Nanobody substitutions against a bacterial bS18 acetyltransferase

A glutamine in a short, arginine-rich loop between two helices marks this site on the bacterial [ribosomal protein bS18]-alanine N-acetyltransferase. The binder is a nanobody, numbered sequentially along its chain. All structures and binding changes here are computed predictions, not measurements.

Target: MTEHDLLEVVEIEEESGLSRWGWAAYYAELQGNNRDLMLVARAPESKAPRVSHKLASYIVARVGANELHINNVAVRERYRRQGIGLTLLGRILEVGRRRGVNAAFLELRAGNAAALSLYEKCGFRVTARRQNYYSEPTEDALVMTIQLGRNA

Starting nanobody: QVQLQESGGGLVQPGGSLRLSCAASGRTISKYNVSWFRQAPGKEREFVATAFRAEGVSFYADSVQGRFTVSRDNAKNTVYLQMNSLKPEDTAVYYCAIDEFGARPLYPDYWGQGTQVTVSS

Modelled complex:
């Protein structure tokens, strides 16, 4: 991810109904030590003269307390269900492992079956449920966790 | 069940170009994402790029972005890595791999044998 991607990252964030970081937060994160935790998959060039999207997907995460917190992952609707999200997720888990973190975790709306399925395929498991965690509308969160240590 | 064979490696000058091929047999690659990895002497194997099954969608490591291009030819059951503006730091054995489901995204299920790329002045 570079600064030139950020307008489109914010557009995808808004279209996906994700927690809003906004441009300034993404820009600040790019200036820090977490650039390798900010990944994009790029869309093909279009010959159509209409709006051309350069990004198919993005993922952002942070390291804290020996854990990787996956903050946002989104795939544009036209590119969903083709393994793009899984590939970016796998890459960010590998970056976390190389940084020596022991686990990765995230929150999602309890009714988000698509995101639940995505994370289960990568080996995440539901480890907690937080009542009324989200607002607008009110909804429980599922907390999902994967261990990143040496696996058997 | 699936076999991957890389080819197209060799010796090239800095600034030169090579095109690597990853030919698959035993499975149709049109249903899979195919990734390129490389391993330089004394270093860990590192990710290079992914050719997604969604045509034209790609993901690159920062070190190769803008210089390398992935593509696929499903009729030939083959994925390509076009490497331009090669640097001595690109010297490595290059591997292709299939990540069947991302169930083990850190460890692709099937790997090729590798092809050597050497960039020397």
């Amino acid at each position: 991810m570079t600064e030139h991607d950020l307008l489109e990252v914010v557009e995808i964030e808004e279209e996906s109904g994700l927690s809003r970081w906004g441009w300034a937060a993404y820009y600040a994160e790019l200036q820090g030590n977490n650039r390798d935790l900010m990944l994009v998959a790029r869309a093909p060039e279009s010959k159509a003269p209409r709006v051309s999207h350069k990004l198919a997907s993005y993922i952002v995460a942070r390291v804290g307390a020996n854990e990787l917190h996956i903050n946002n992952v989104a795939v544009r609707e036209r590119y969903r269900r083709q393994g793009i999200g899984l590939t970016l997720l796998g890459r960010i888990l590998e970056v976390g492992r190389r940084r020596g973190v022991n686990a990765a975790f995230l929150e999602l709306r309890a009714g988000n079956a698509a995101a639940l399925s995505l994370y289960e395929k990568c080996g995440f498991r539901v480890t907690a449920r937080r009542q009324n965690y989200y607002s607008e509308p009110t909804e429980d969160a599922l907390v999902m966790t994967i261990q990143l240590g040496r696996n058997a | 069940q699936v076999q991957l064979q890389e080819s197209g490696g060799g010796l090239v000058q800095p600034g030169g170009s090579l095109r690597l091929s990853c030919a698959a047999s035993g499975r149709t690659i049109s249903k899979y994402n195919v990734s390129w990895f490389r391993q330089a002497p004394g270093k860990e194997r590192e990710f290079v790029a992914t050719a997604f099954r969604a045509e034209g969608v790609s993901f690159y490591a920062d070190s190769v972005q803008g210089r390398f291009t992935v593509s696929r030819d499903n009729a030939k059951n083959t994925v390509y890595l076009q490497m331009n503006s090669l640097k001595p730091e690109d010297t490595a054995v290059y591997y292709c791999a299939i990540d069947e489901f991302g169930a083990r995204p850190l460890y692709p299920d099937y790997w090729g044998q590798g092809t050597q790329v050497t960039v020397s002045s």

The starting nanobody, which serves as the first lead, meets the target mainly through CDR2. Binder N33 and A54 hydrogen-bond to that glutamine, target Q82, and binder S58 pairs backbones with target strand residue R42. Binder F52 and F59 rest against the helix carrying target I84, T87 and R91.

1. What happens with S58P in CDR2 and L106R in CDR3? Predicted binding is much weaker, and the mutant has no reliable pose. Proline lacks an amide hydrogen and might disrupt the backbone pairing with target R42, but the arginine, replacing a leucine that grazes target G90, L93 and E94, could also contribute.

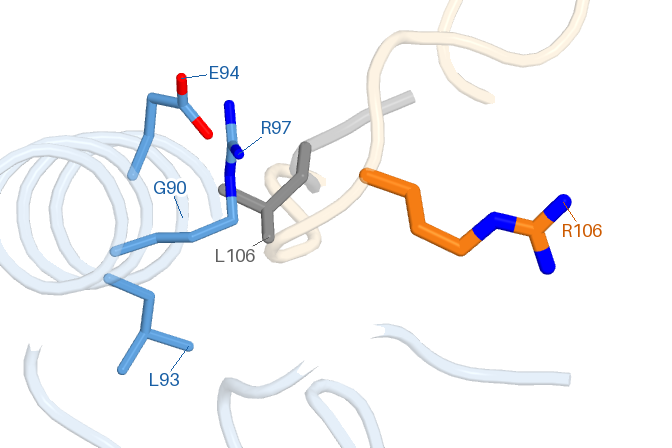
L106R overlaid on the earlier pose near target G90, L93 and E94, with the old side chain gray, the new one orange and target residues blue. Dashes in these pictures mark polar contacts in a single prediction; the text goes by what most predictions agree on, which may be fewer bonds.

2. How do V57F and S58Q in CDR2 fare with P105V in CDR3? They are predicted to diminish binding sharply, leaving the placement uncertain. Binder V57 lies against target A56 and Y79, where phenylalanine may be too bulky, though changes beside target R42 and G90 come with it.

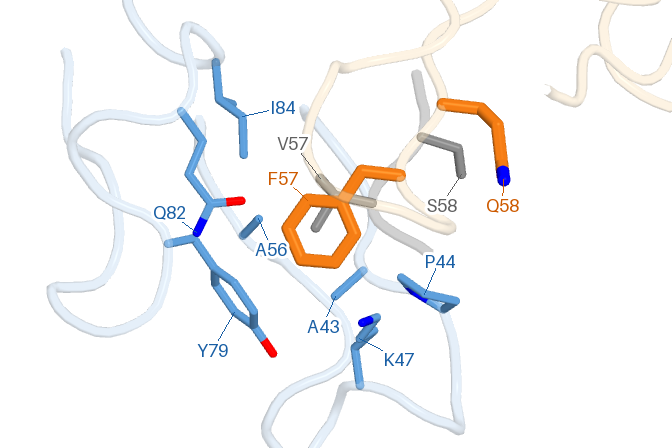
V57F and S58Q near target A43, A56, Y79 and I84.

3. And S58W alone? Predicted binding is weaker. The tryptophan keeps the backbone bond to target R42 and adds packing against R42 and A43. Those extra contacts do not explain the decline, though a large ring may fit poorly beside paired backbones.

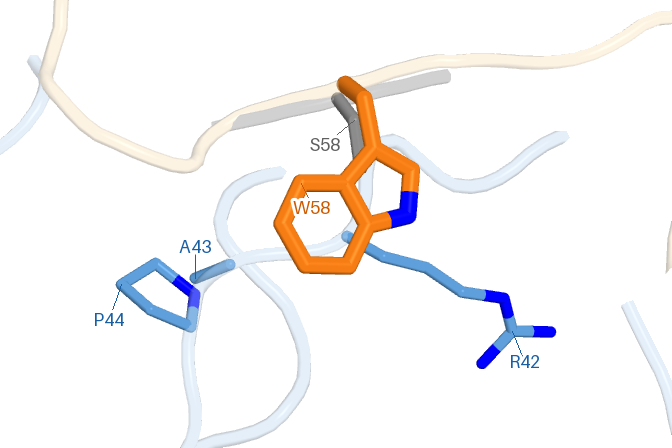
S58W beside target R42, A43 and P44.

4. What about N33Y, F52M and L106F, one in each CDR? Predicted binding falls steeply, and no dependable pose emerges. The mutant replaces both the asparagine that bonds to the backbone of target Q82 and the ring covering target I84 and T87. Either might matter, but the three effects cannot be separated.

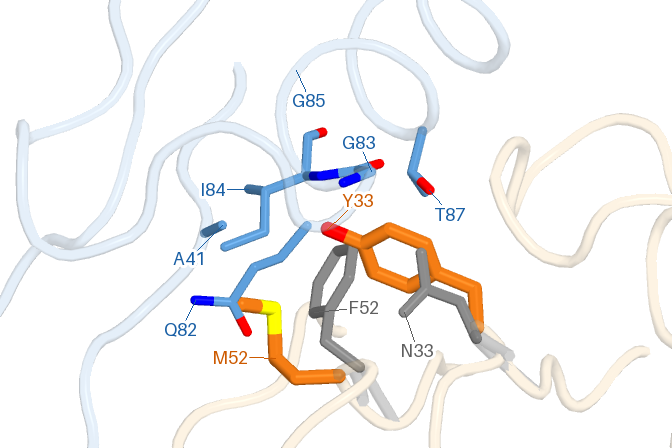
F52M and N33Y overlaid on the earlier pose near target Q82, I84 and T87.

5. What comes of F52I, A54P and G102V? The mutant is predicted to bind far more weakly, in no settled orientation. Isoleucine lacks the flat face that binder F52 presents to the target helix, and proline could disturb the backbone bond from A54 to target Q82. G102, in CDR3, has no lasting contact to lose.

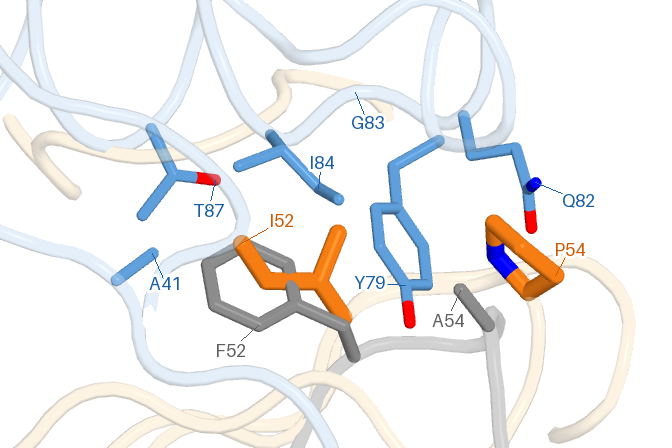
F52I and A54P overlaid on the earlier pose near target Q82, I84 and T87.

6. What does S58T do? It is predicted to boost binding, and this mutant becomes the current lead. The backbone bond to target R42 is unchanged, so contacts do not explain the gain. Threonine favors extended backbones and may steady the pairing.

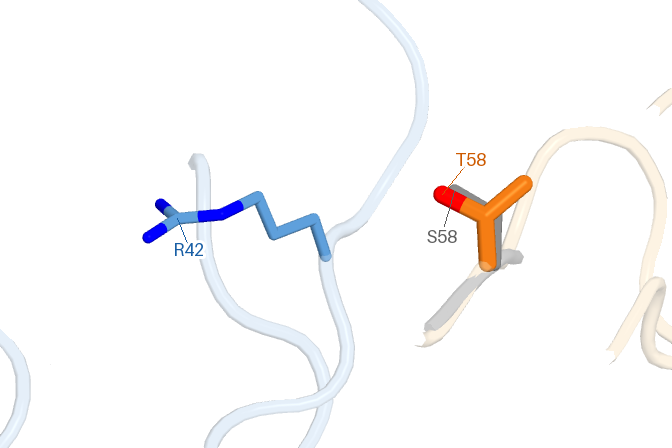
S58T beside target R42.

7. How does the current lead respond to A54Y with F101A and A103S in CDR3? Predicted binding is about the same, so none is kept. Binder Y54 adds packing on target Q82, and E55 gains a salt bridge to target R78. Meanwhile, position 101 loses its packing on target L86, which S103 only brushes. Gains and losses may cancel.

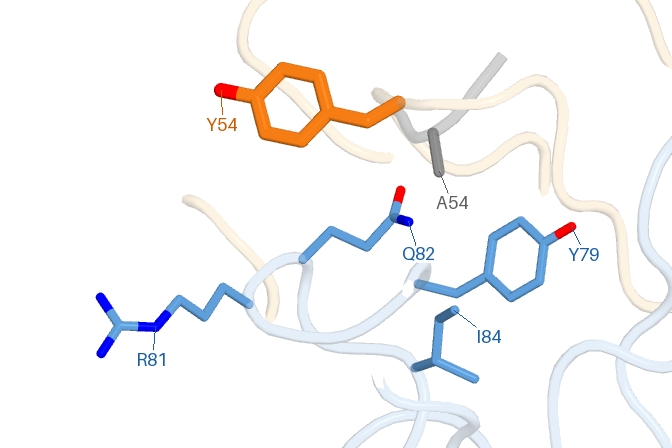
A54Y near target Y79, R81, Q82 and I84.

8. What about L106F by itself? Predicted binding hardly moves, and the leucine stays. In the current lead it packs against target L89, G90, L93 and C122, and its backbone bonds to target R91. Phenylalanine retains only L93, suggesting that this particular arrangement is dispensable.

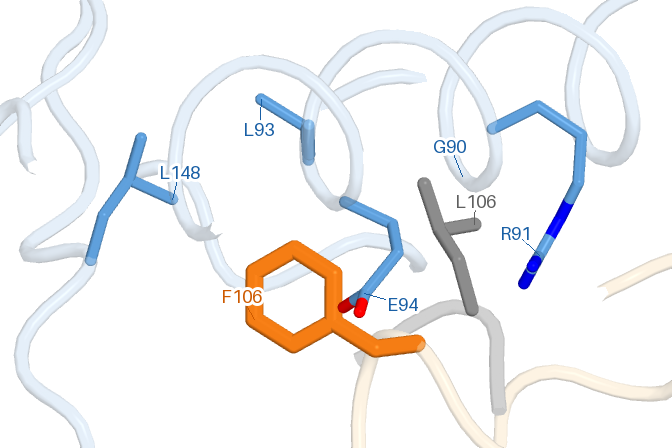
L106F near target G90, R91 and L93, with the old binder laid onto the new pose.

9. What follows from A54Y, E55G and R104S? Predicted binding is stronger, and all three enter the current lead. Binder Y54 keeps the backbone bond to target Q82 and packs against Y79 and Q82, while binder R53 gains hydrogen bonds to target R81 and Q82. G55 barely reaches the target, and position 104 has no steady contact before or after. Glycine may let the loop settle around the tyrosine, though no substitution earns the credit alone.

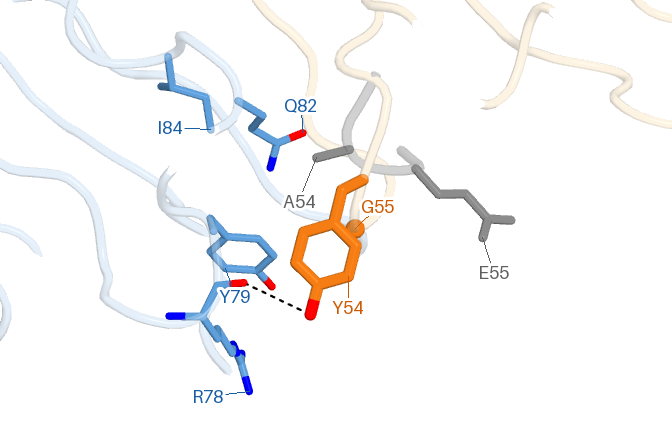
A54Y and E55G near target R78, Y79 and Q82.

10. How does G55Y fare? Predicted binding is far weaker, with no trustworthy pose. The glycine only skims target P44 and Y79, so a large ring may lack room there, or the CDR2 turn may benefit from glycine's flexibility.

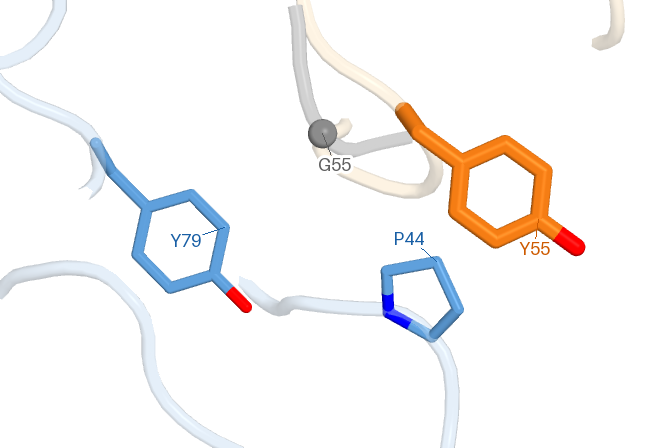
G55Y overlaid on the earlier pose near target P44 and Y79.

11. What do D99S and F101A do in CDR3? Together they are predicted to boost binding, and both join the current lead. Neither position touches the target steadily before or after, although binder F52 gains packing on target G83. The effect is presumably indirect, perhaps through the shape of CDR3.

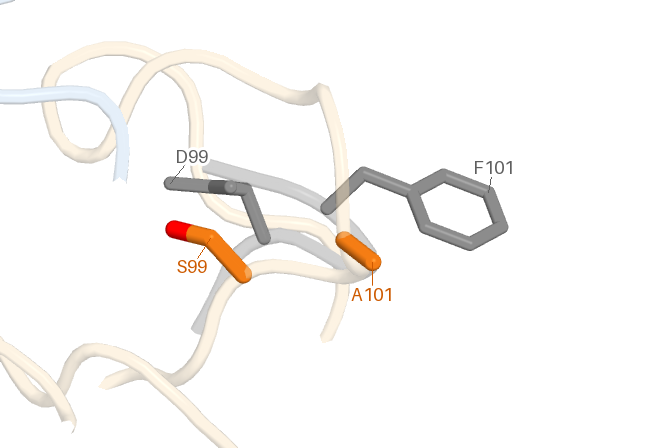
D99S and F101A, with no target residue close enough to draw.

12. What happens with Y54P alone? It is predicted to diminish binding. The tyrosine packs on target Y79 and Q82, bonds to the backbone of R80, and uses its own backbone to bond to Q82. Proline merely grazes Q82, and binder F52 and R53 lose contacts with it too, suggesting that position 54 helps seat its neighbors.

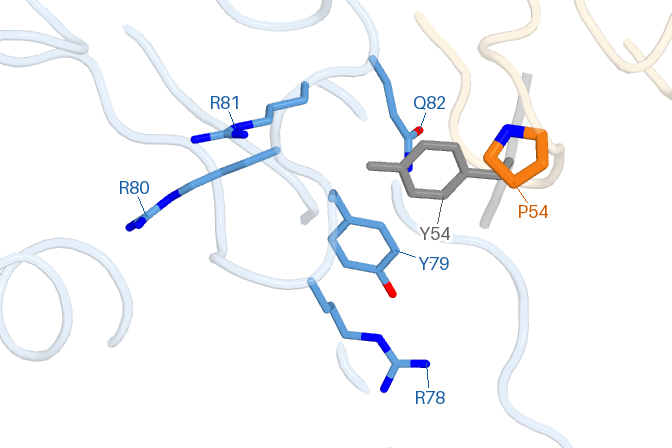
Y54P near target Y79, R80 and Q82.

13. What about G56S with F59W in CDR2? Predicted binding drops greatly, and the mutant cannot be placed with confidence. Binder F59 nestles between target strand residues L39, V40 and A41 and helix residues T87, L88 and R91, where tryptophan may not fit. Replacing G56, which skirts target R42 to P44, could also strain the turn.

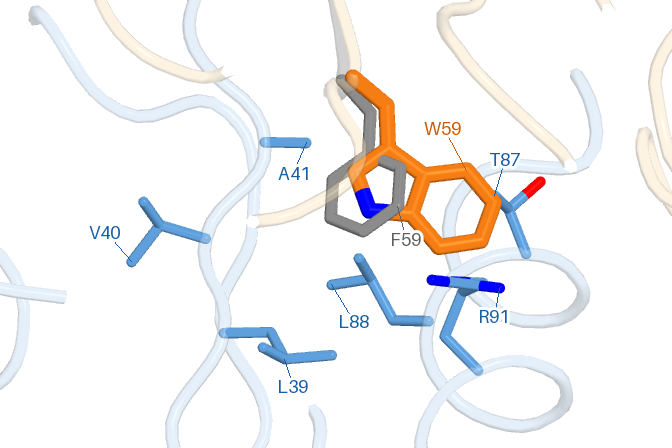
F59W overlaid on the earlier pose near target L39, A41, L88 and R91.

14. What does T58A change? Predicted binding is essentially level, and threonine is retained. Alanine makes the same backbone bond to target R42, so neither a hydroxyl nor branching appears essential in this background.

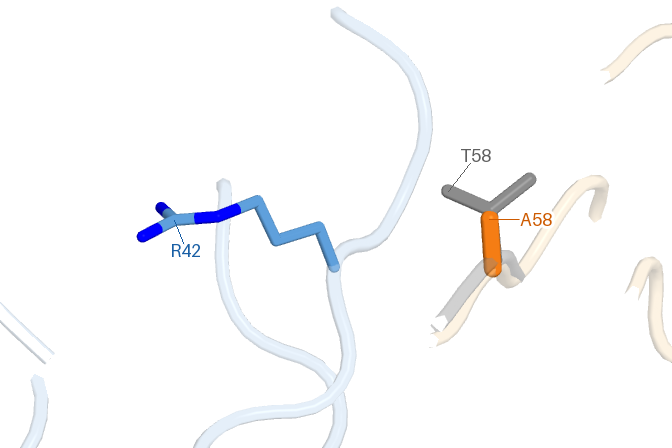
T58A beside target R42.

15. And T58A together with F52L and R53Y? Predicted binding is much weaker, and the pose is unresolved. Binder F52 covers target Q82, G83, I84 and T87, while R53 bonds to R81 and Q82. Since T58A alone is tolerated, the loss probably comes from one or both of the other substitutions.

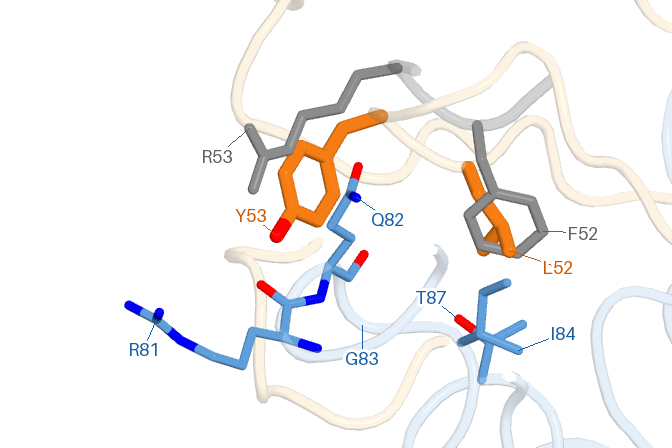
F52L and R53Y near target R81, Q82, I84 and T87.

16. How does Y54P fare alongside E100S in CDR3? The pair is predicted to diminish binding. Proline again gives up the tyrosine's packing and hydrogen bonds, barely reaching target Q82. Position 100 makes no stable contact either way, so the proline is the likelier cause.

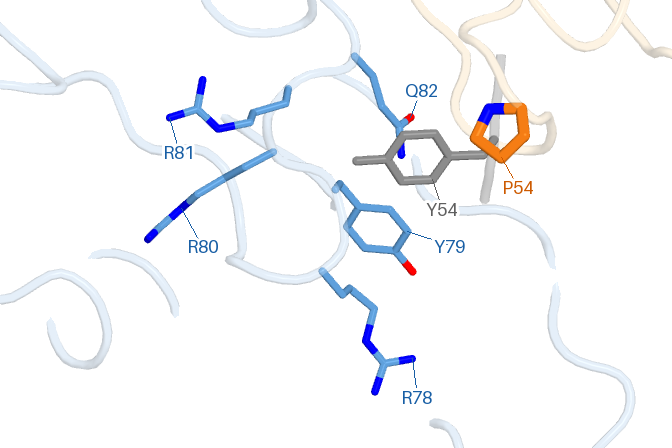
Y54P near target R78, Y79, R80 and Q82.

17. What comes of Y54L with S104K? Predicted binding is weaker. Leucine preserves the packing and backbone bond at target Q82 but loses target Y79 and R80, which suggests a role for the tyrosine's ring and hydroxyl. The lysine may contribute too, since it brushes the like-charged target K121.

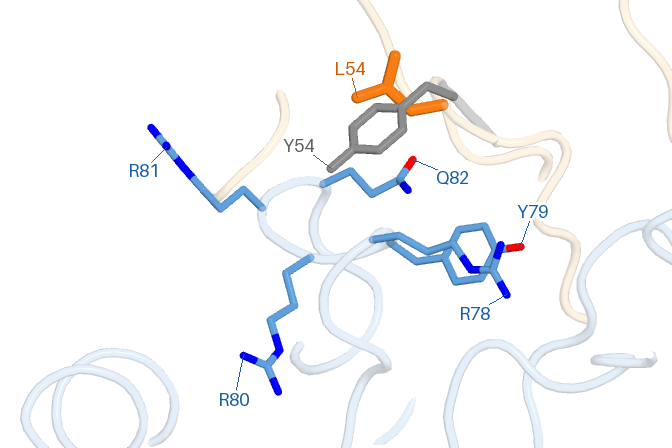
Y54L near target Y79, R80 and Q82.

18. What about Y54P, G55E and G102Q? Predicted binding is far weaker. Binder E55 forms a salt bridge with target R78 and packs on Y79, while Q102 only grazes target L86. However, the hydrogen bonds from binder positions 53 and 54 to the target loop disappear, and the new charge pair does not appear to compensate.

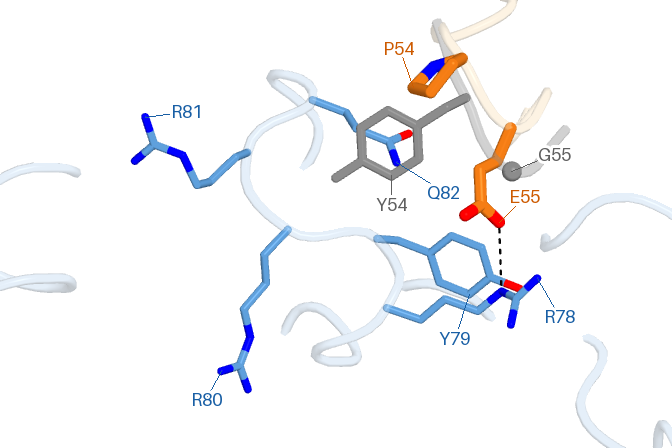
Y54P and G55E near target R78, Y79 and Q82.

The best design overall is mutant 11, carrying A54Y, E55G, S58T, D99S, F101A and R104S. Its modelled interface is confident, and its predicted binding is much stronger than that of the starting nanobody.

Final nanobody: QVQLQESGGGLVQPGGSLRLSCAASGRTISKYNVSWFRQAPGKEREFVATAFRYGGVTFYADSVQGRFTVSRDNAKNTVYLQMNSLKPEDTAVYYCAISEAGASPLYPDYWGQGTQVTVSS

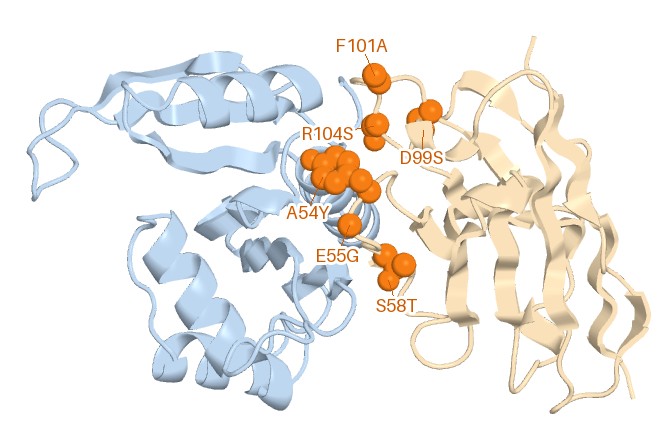
The whole final complex, with the target pale blue, the binder pale orange and side chains that differ from the start as orange spheres.

The predictions favor a binder that grips the target's Q82 loop with CDR2. Tyrosine at binder position 54 supplies a ring for target Y79 and Q82 and a hydrogen bond to the R80 backbone, supported by bonds from binder N33 and R53. Binder F52 and F59 cover the helix and adjoining strand, with V57 against target A56, Y79 and I84. These supporting residues are best left in place, although each is replaced only in combination with other substitutions.

Binder position 58 pairs backbones with target R42 and suits a small residue such as threonine or alanine, while glycine suits position 55. In CDR3, the predictions favor small side chains at 99, 101 and 104, and leucine or phenylalanine at 106. They argue against proline at 54, tyrosine at 55, tryptophan at 58, and trading the hydrogen bonds around target Q82 for a salt bridge to R78.